The starting design is a 116-residue nanobody (VHH), modelled against a helical face of small ribosomal subunit protein bS20 from Phycisphaerae that is rich in arginine and lysine. Every structure and every statement about binding here is a computational prediction, with nothing measured.

Target sequence: MALPNNESTKKRVRQTVRRTALNRWRKLRLKTQTQTFESSLRGDDVGEATTQFRRLCRVLDKMSHTPILHRNTAARRKARMHARLKAMQEAAAA

Starting nanobody sequence: EVQLVESGGGLVQAGGSLRLSCAASGSIARIDGMGWYRQAPGKQRVVVASIDDDGLTLYSNSVKGRFTISRDNAKNTVYLQMNSLKPEDTAVYYCWLEDENFYDYWGQGTQVTVSS

Modelled complex:
């Protein structure tokens, strides 16, 4: 008799491999979008920075529903990044 | 009920090129990301390249400058142009996508073998 859990164990290993790979991609996506927004703040194109802020907020919201990011952390990051964008917008208007 | 159909794998000599394609079909919600992972024998499955719904591309460091991912949104198809192939690129390449509801879908894999 084969072990009763042999196929169940192989299934769990495959699921873990997929989940681990997926969570690594999610972290890289968030890191890259964050860096893209931060880079846009160092430029002079407020429209580009606004576009990248909206994209960053969408990624933060999506990741807060996954294990890689707690929703309180997502909310805090959005607030900090919004304040930076607002400062850039106000400086451009002056 | 989403199916991913991969093509373009095979055997190639080092320095050669291959182009992988992957078409998604079925009842597909909005796609958050599509791309390619690879797994060599005894190794972890790792991201090779991906493109998200805003067109942001990601590459592993080992393939940057050699591989290019692109997407045809009308056909829900992603392509991986692989140039300057090395024996280290030998692996099963899996097409993958994640939709807006966090469901992930994987192809069956296509073997890429790079001989020295």
């Amino acid at each position: 008799m084969a072990l009763p859990n042999n196929e169940s164990t192989k299934k769990r290993v495959r699921q873990t491999v997929r989940r681990t790979a997926l969570n690594r991609w999610r972290k890289l996506r968030l890191k890259t979008q964050t860096q893209t927004f931060e880079s846009s703040l160092r430029g002079d194109d407020v429209g580009e920075a606004t576009t990248q802020f909206r994209r960053l907020c969408r990624v933060l919201d999506k990741m807060s529903h996954t294990p890689i990011l707690h929703r309180n952390t997502a909310a805090r990051r959005k607030a900090r990044m919004h304040a930076r964008l607002k400062a850039m917008q106000e400086a451009a208007a002056a | 009920e989403v199916q991913l159909v991969e093509s373009g794998g095979g055997l190639v000599q080092a320095g050669g090129s291959l182009r992988l394609s992957c078409a998604a079909s079925g009842s597909i919600a909005r796609i958050d990301g599509m791309g390619w992972y690879r797994q060599a024998p005894g190794k972890q499955r790792v991201v090779v390249a991906s493109i998200d719904d805003d067109g942001l591309t990601l590459y592993s460091n080992s393939v940057k400058g050699r591989f290019t991912i692109s997407r045809d949104n009308a056909k829900n198809t992603v392509y991986l142009q692989m140039n300057s192939l090395k024996p280290e690129d030998t692996a099963v390449y899996y097409c993958w996508l994640e939709d807006e509801n966090f469901y992930d879908y994987w192809g069956q894999g296509t073997q890429v073998t790079v001989s020295s």

Residues are numbered sequentially along each chain, not by an antibody scheme, and mutations always refer to the binder. In CDR1 and CDR2, the binder's D32, D52, D53 and D54 form salt bridges within a basic patch made of target R29, R55, R58 and K62. Nearby, binder S50 hydrogen-bonds to target W25, and binder L56 and L58 lie along a helix bearing target L28, R29 and T32. In CDR3, W96 rests against target L22 and W25, E98 pairs with target R26, F102 meets target K62, H65 and T66, and D104 touches target L22. The framework also takes part, with Y37 hydrogen-bonding to the backbone of target A21, and R45 and W106 lying against target V17 and R18, respectively.

The first variant, D104P in CDR3, is predicted to be harmless but brings no gain. The aspartate lies against target L22, whereas the proline makes no lasting contact. Elsewhere, binder D32 gains a salt bridge to target R29 and binder D54 loses one to target R55. The contact at position 104 appears dispensable, and the starting design remains the running best.

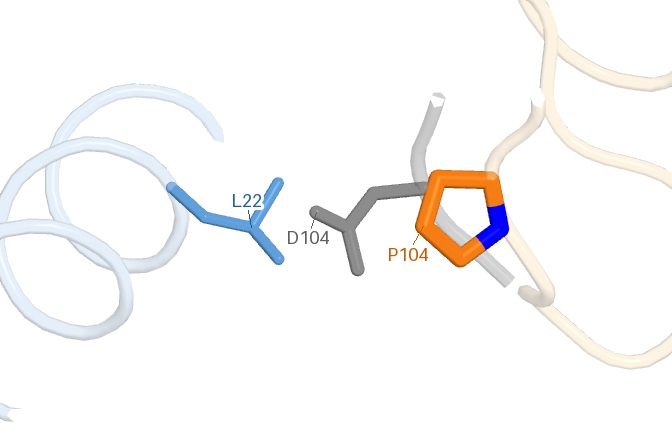
D104P is shown beside target L22, with the old side chain in gray, the new one in orange and target residues in blue. These views use one predicted model apiece and draw its polar contacts as dashes; only those that persist from model to model count as bonds in the text.

With E98D, also in CDR3, predicted affinity is lower. The glutamate forms a salt bridge with target R26, but the aspartate variant cannot be placed reliably on the target. Since the charge is unchanged, reach may be what matters: a side chain shorter by one methylene could struggle to meet the arginine. E98 is retained.

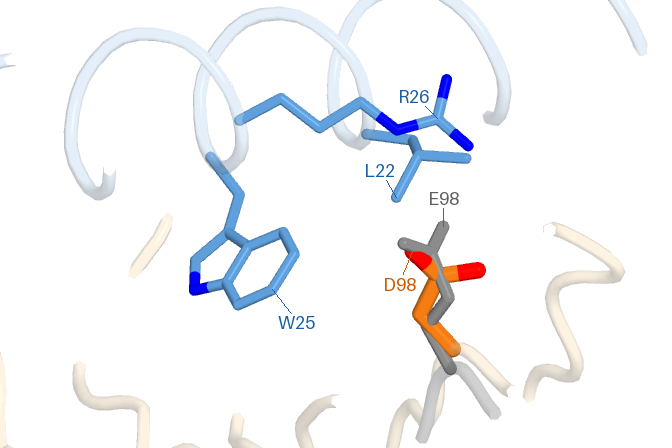
E98D is shown with target L22, W25 and R26.

D52G in CDR2 gives a large predicted loss. D52 both lies against target R29 and pairs with its charge, and with glycine the model finds no dependable binding arrangement. Removing the side chain gives up both interactions and may also loosen the loop. The mutation is dropped.

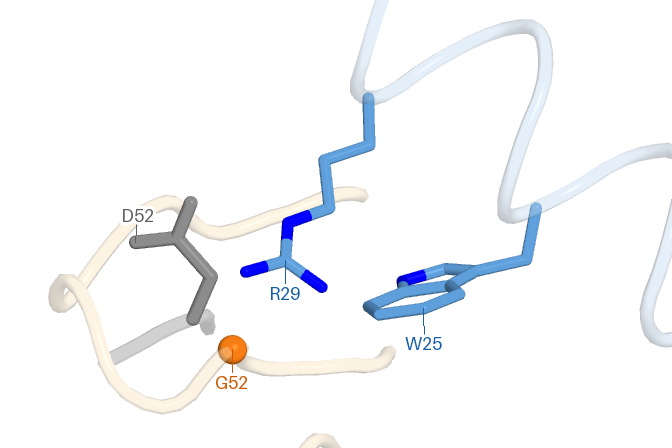
D52G is shown with target W25 and R29.

S50R is predicted to be very harmful. The small CDR2 serine sits against target W25 and hydrogen-bonds to it, while the arginine variant has no well-defined placement. A long, positive side chain is plausibly too bulky for this spot and is also poorly matched to a basic surface. Serine stays.

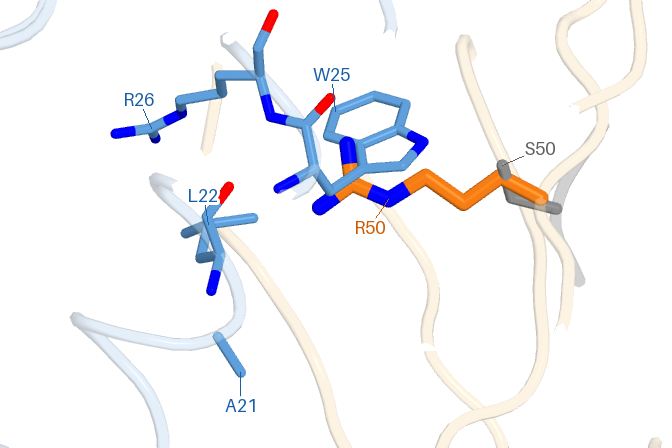
The S50R variant is overlaid on the earlier design's pose, with target A21, L22, W25 and R26.

Predicted affinity falls with D54I. This CDR2 aspartate contacts target R55 and forms salt bridges with both R55 and R58; with isoleucine, the position of the binder becomes uncertain. A branched hydrocarbon offers the arginines' guanidinium groups no polar partner, which may account for the loss. The starting design is still the running best.

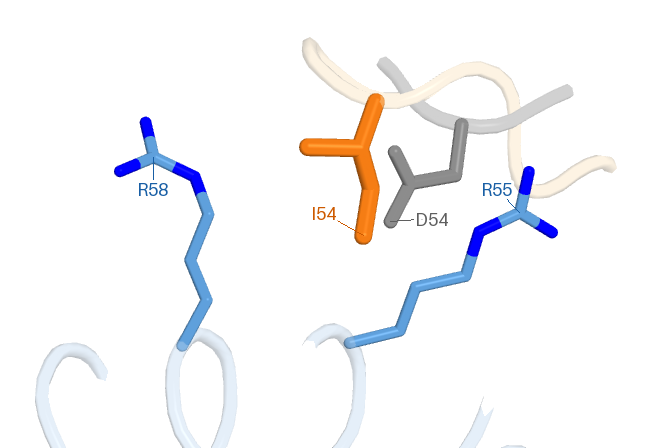
D54I is shown with target R55 and R58.

L56V in CDR2 is a predicted gain. The leucine touches target T32, whereas the shorter valine lies against target R55. Binder D54 loses its contact and salt bridge with that arginine, and in the framework Q44 and W106 pick up contacts with target R24 and A21, respectively. The binder may settle a little differently, although this mixed exchange does not clearly explain the gain. The L56V variant becomes the running best.

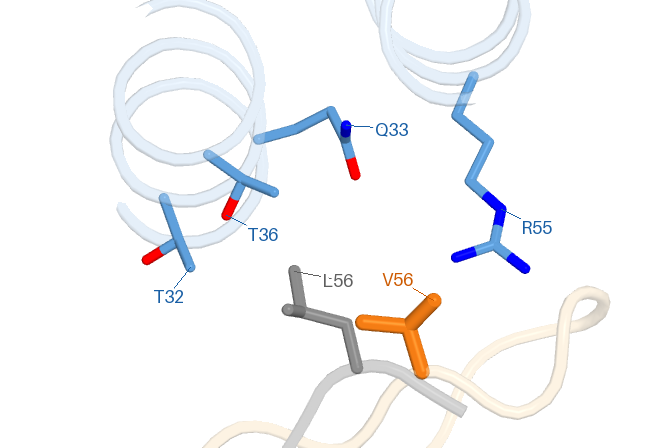
L56V is shown with target T32, Q33, T36 and R55.

On that background, L58I is predicted to be helpful. In the running best, this CDR2 leucine reaches only target L28, while isoleucine contacts L28, R29 and T32. Binder V47 also comes against target W25 and binder D54 returns to target R55, though Q44 no longer rests against target R24. Branching closer to the backbone seems to fit this stretch of helix better while keeping the same hydrophobic character. The running best now carries L56V+L58I.

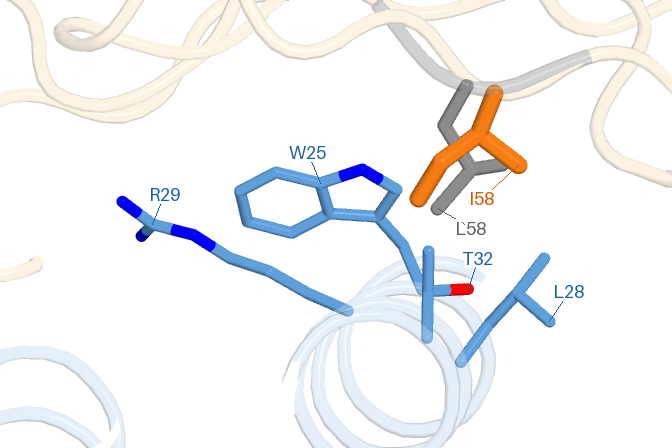
L58I is shown with target W25, L28, R29 and T32.

D52S makes predicted affinity much lower. The aspartate's close contact and salt bridge with target R29 give way to a complex that cannot be modelled with confidence. Serine is small and polar but neutral, so the result suggests that a hydroxyl cannot stand in for the carboxylate. The running best is unchanged.

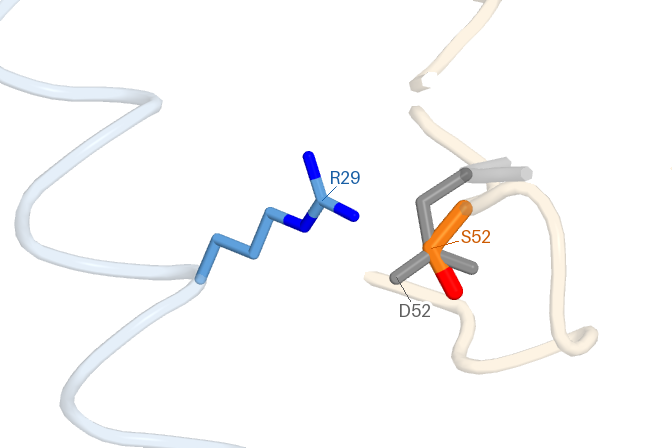
D52S is shown with target R29.

For D52Y, the predicted loss is large. Tyrosine could in principle stack against target R29 in place of the salt bridge, but no reliable binding geometry emerges. Glycine, serine and tyrosine differ widely in size and all lack the negative charge, which points to the ion pair as the likely requirement. D52 is kept.

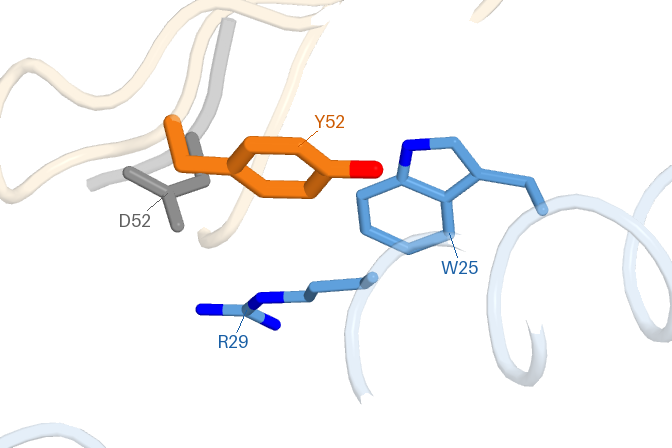
The D52Y variant is overlaid on the earlier design's pose, with target W25 and R29.

G33Y in CDR1 is predicted to be strongly harmful. Glycine only grazes target W25, while the tyrosine presses against target W25 and K62, and binder Y37 and Q44 add contacts with target W25 and R24. However, binder D32 loses its close contact with target K62, D52 loses its close contact with target R29, and Y37 gives up its hydrogen bond to the backbone of target A21. The ring appears to make room for itself at the expense of its neighbours, and it is not carried forward.

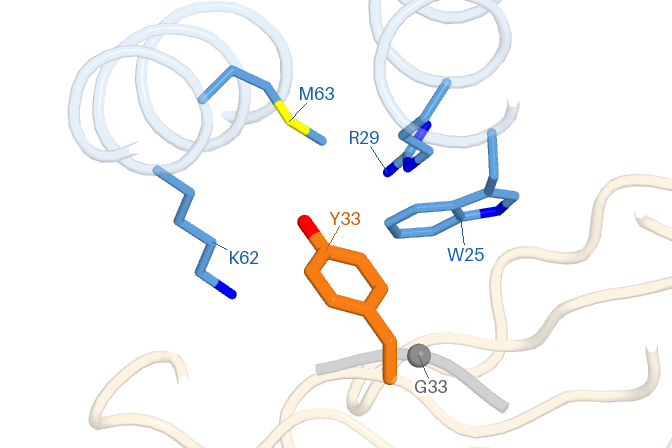
G33Y is shown with target W25, R29, K62 and M63.

F102I in CDR3 lowers predicted affinity. Phenylalanine spans target K62, H65 and T66, but isoleucine keeps only T66, and binder V47 loses touch with target W25. A broad, flat ring probably covers this site at the end of a helix in a way that a compact aliphatic group cannot. The running best remains L56V+L58I.

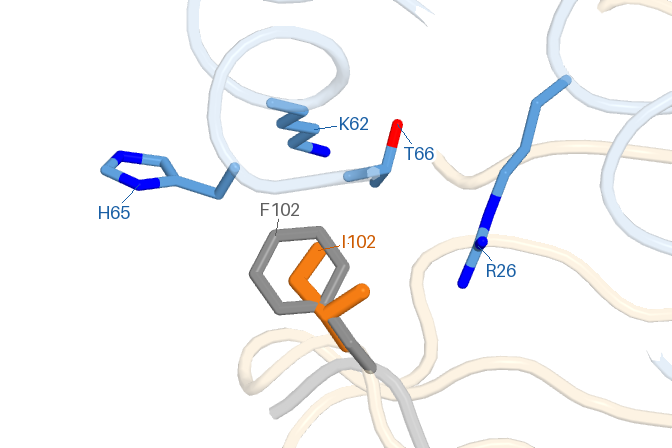
F102I is shown with target R26, K62, H65 and T66.

Predicted affinity is higher with D54Y. Here the aspartate touches target R55 and forms a salt bridge with R58, whereas the tyrosine lies against both arginines and hydrogen-bonds to R58. The gain comes even though binder D53 loses its salt bridge to target K62. Negative charge thus seems optional at position 54: unlike isoleucine, tyrosine can offer arginines both an aromatic face and a polar group. The running best becomes D54Y+L56V+L58I.

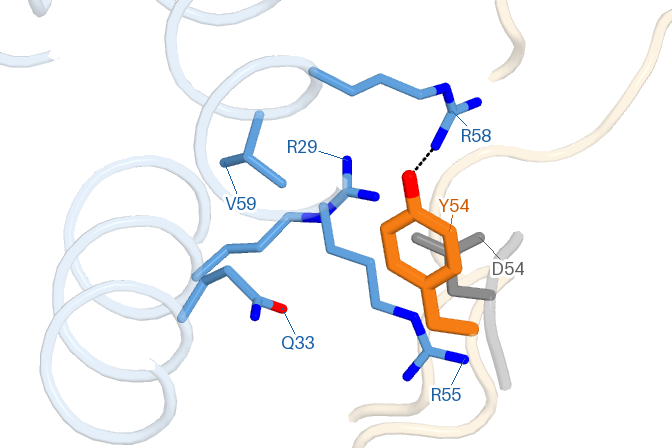
D54Y is shown with target R29, Q33, R55, R58 and V59.

G33Y, tested on this updated background, gives a large predicted loss. Where glycine makes only glancing contact with target W25, the tyrosine now leaves the binder without a trustworthy placement. The repeated penalty supports the idea that there is too little room here for a ring, and glycine is retained.

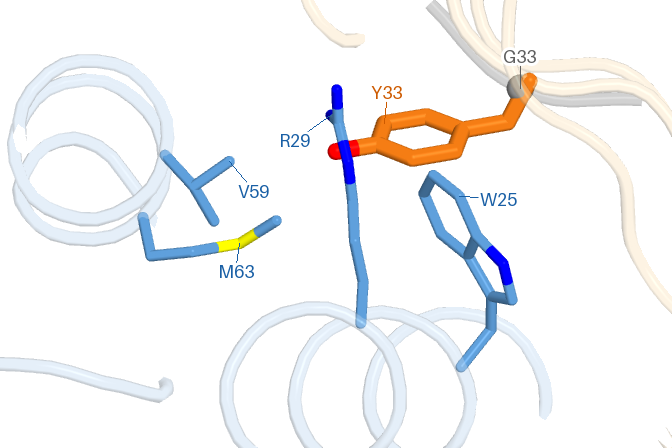
The G33Y variant is overlaid on the earlier design's pose, with target W25, R29, V59 and M63.

F102Y yields a predicted gain. Phenylalanine rests against target K62, H65 and T66; tyrosine keeps the H65 and T66 contacts and engages K62 through a hydrogen bond to its backbone. It probably preserves the coverage that isoleucine lacks while its hydroxyl adds a polar anchor. The mutation joins the running best, giving D54Y+L56V+L58I+F102Y.

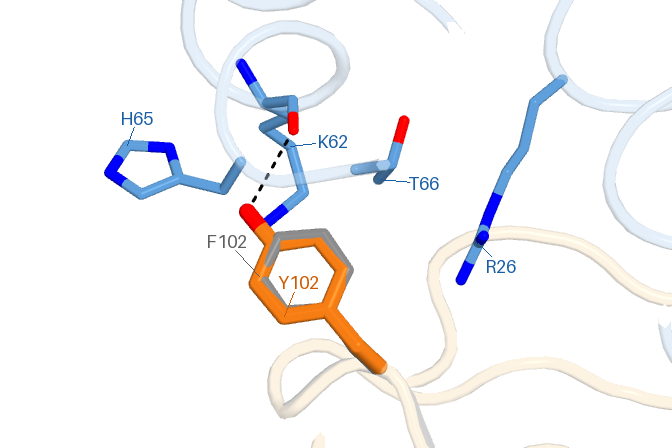
F102Y is shown with target R26, K62, H65 and T66.

G33D is predicted to be harmful. The aspartate makes fuller contact with target W25 than glycine does but forms no salt bridge. Binder Y37 and I58 gain contacts with target W25 and R29, respectively. Against this, Y37 loses its hydrogen bond to target A21, V47 leaves target L28, and D53 loses its salt bridge to target R29. As with tyrosine, a side chain here seems to disturb the surrounding fit, even when its charge complements the target. G33 stays.

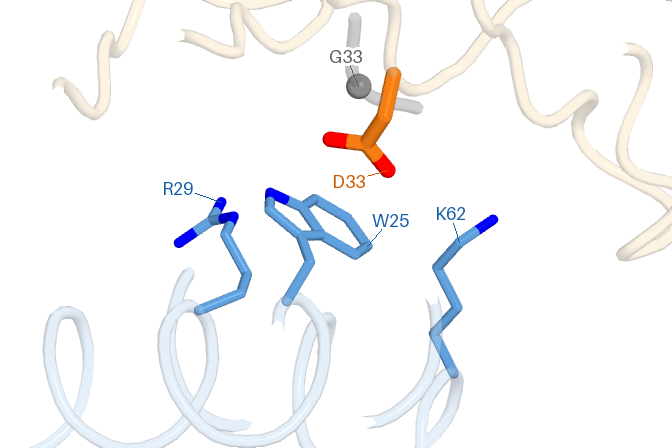
G33D is shown with target W25, R29 and K62.

E98W sharply lowers predicted affinity. In the running best, the glutamate lies against target L22 as well as pairing with target R26, and the tryptophan variant has no convincing docked structure. Taken with E98D, this suggests that the position needs both negative charge and sufficient reach, for which hydrophobic bulk is no substitute. The mutation is set aside.

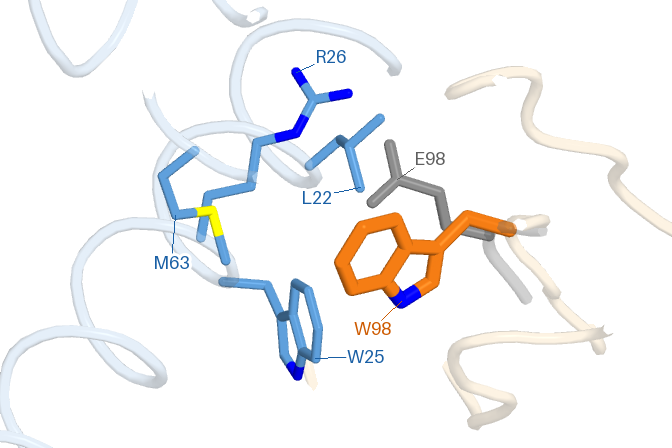
E98W is shown with target L22, W25, R26 and M63.

A large predicted loss follows from D32Y in CDR1. The aspartate at this stage forms salt bridges to target R58 and K62, and with tyrosine the binding mode is unresolved. The substitution that suits position 54 does not transfer, perhaps because a neutral ring cannot replace a carboxylate shared between positive groups. D32 is retained.

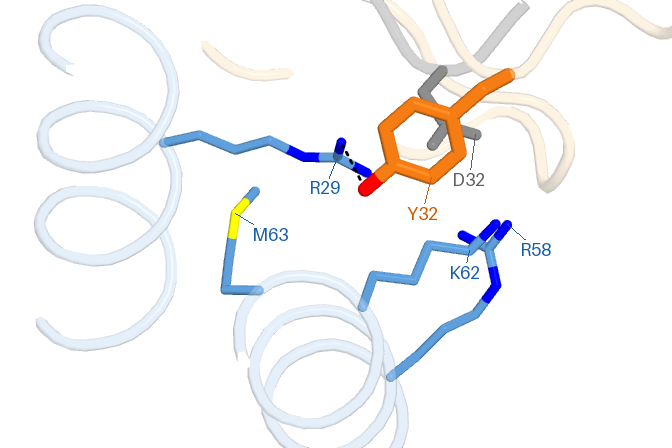
D32Y is shown with target R29, R58, K62 and M63.

D53N in CDR2 is predicted to be very harmful. The aspartate pairs with target R29 and R58, whereas the asparagine variant cannot be positioned with any certainty. Asparagine has nearly the same size and shape, so charge is the most likely reason for the difference. The running best is unchanged.

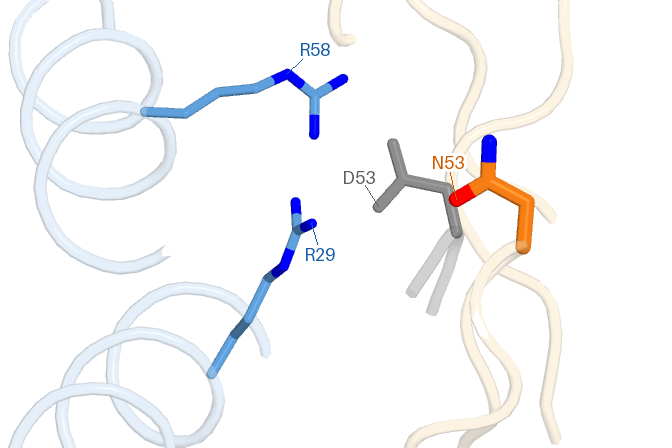
The D53N variant is overlaid on the earlier design's pose, with target R29 and R58.

The best design overall is D54Y+L56V+L58I+F102Y. Its predicted affinity is much higher than that of the starting design, and its interface is modelled with confidence.

Final nanobody sequence: EVQLVESGGGLVQAGGSLRLSCAASGSIARIDGMGWYRQAPGKQRVVVASIDDYGVTIYSNSVKGRFTISRDNAKNTVYLQMNSLKPEDTAVYYCWLEDENYYDYWGQGTQVTVSS

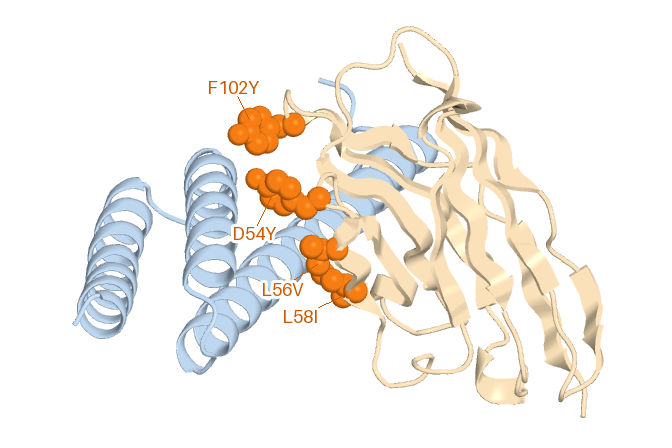
The whole final complex is shown with the target in pale blue, the binder in pale orange and the side chains that differ from the start as orange spheres.

Against this target, the predictions favor a binder that meets the basic surface with well-placed carboxylates: D32 facing target R58 and K62, D52 facing R29, D53 facing R29 and R58, and the longer E98 reaching R26. Tyrosine is favored at binder position 54, against target R55 and R58, and at position 102, against target H65, T66 and the backbone of K62. In both places it combines a broad contact with a hydrogen bond.

Isoleucine is preferred at binder position 58, along target L28 and T32. Valine is preferred to leucine at 56, though it makes no steady contact in the final model and may act indirectly. Near target W25, the predictions favor keeping the binder small, with glycine at 33 and a hydrogen-bonding serine at 50. Binder Y37, R45, V47, W96 and W106 cover the target helix from V17 to L28 but are not tested by mutation, while position 104 tolerates proline.

The changes to avoid, according to the predictions, are removing the charge at binder positions 32, 52, 53 or 98, shortening E98, adding bulk at 33 or 50, and placing a purely aliphatic side chain such as isoleucine at 54 or 102.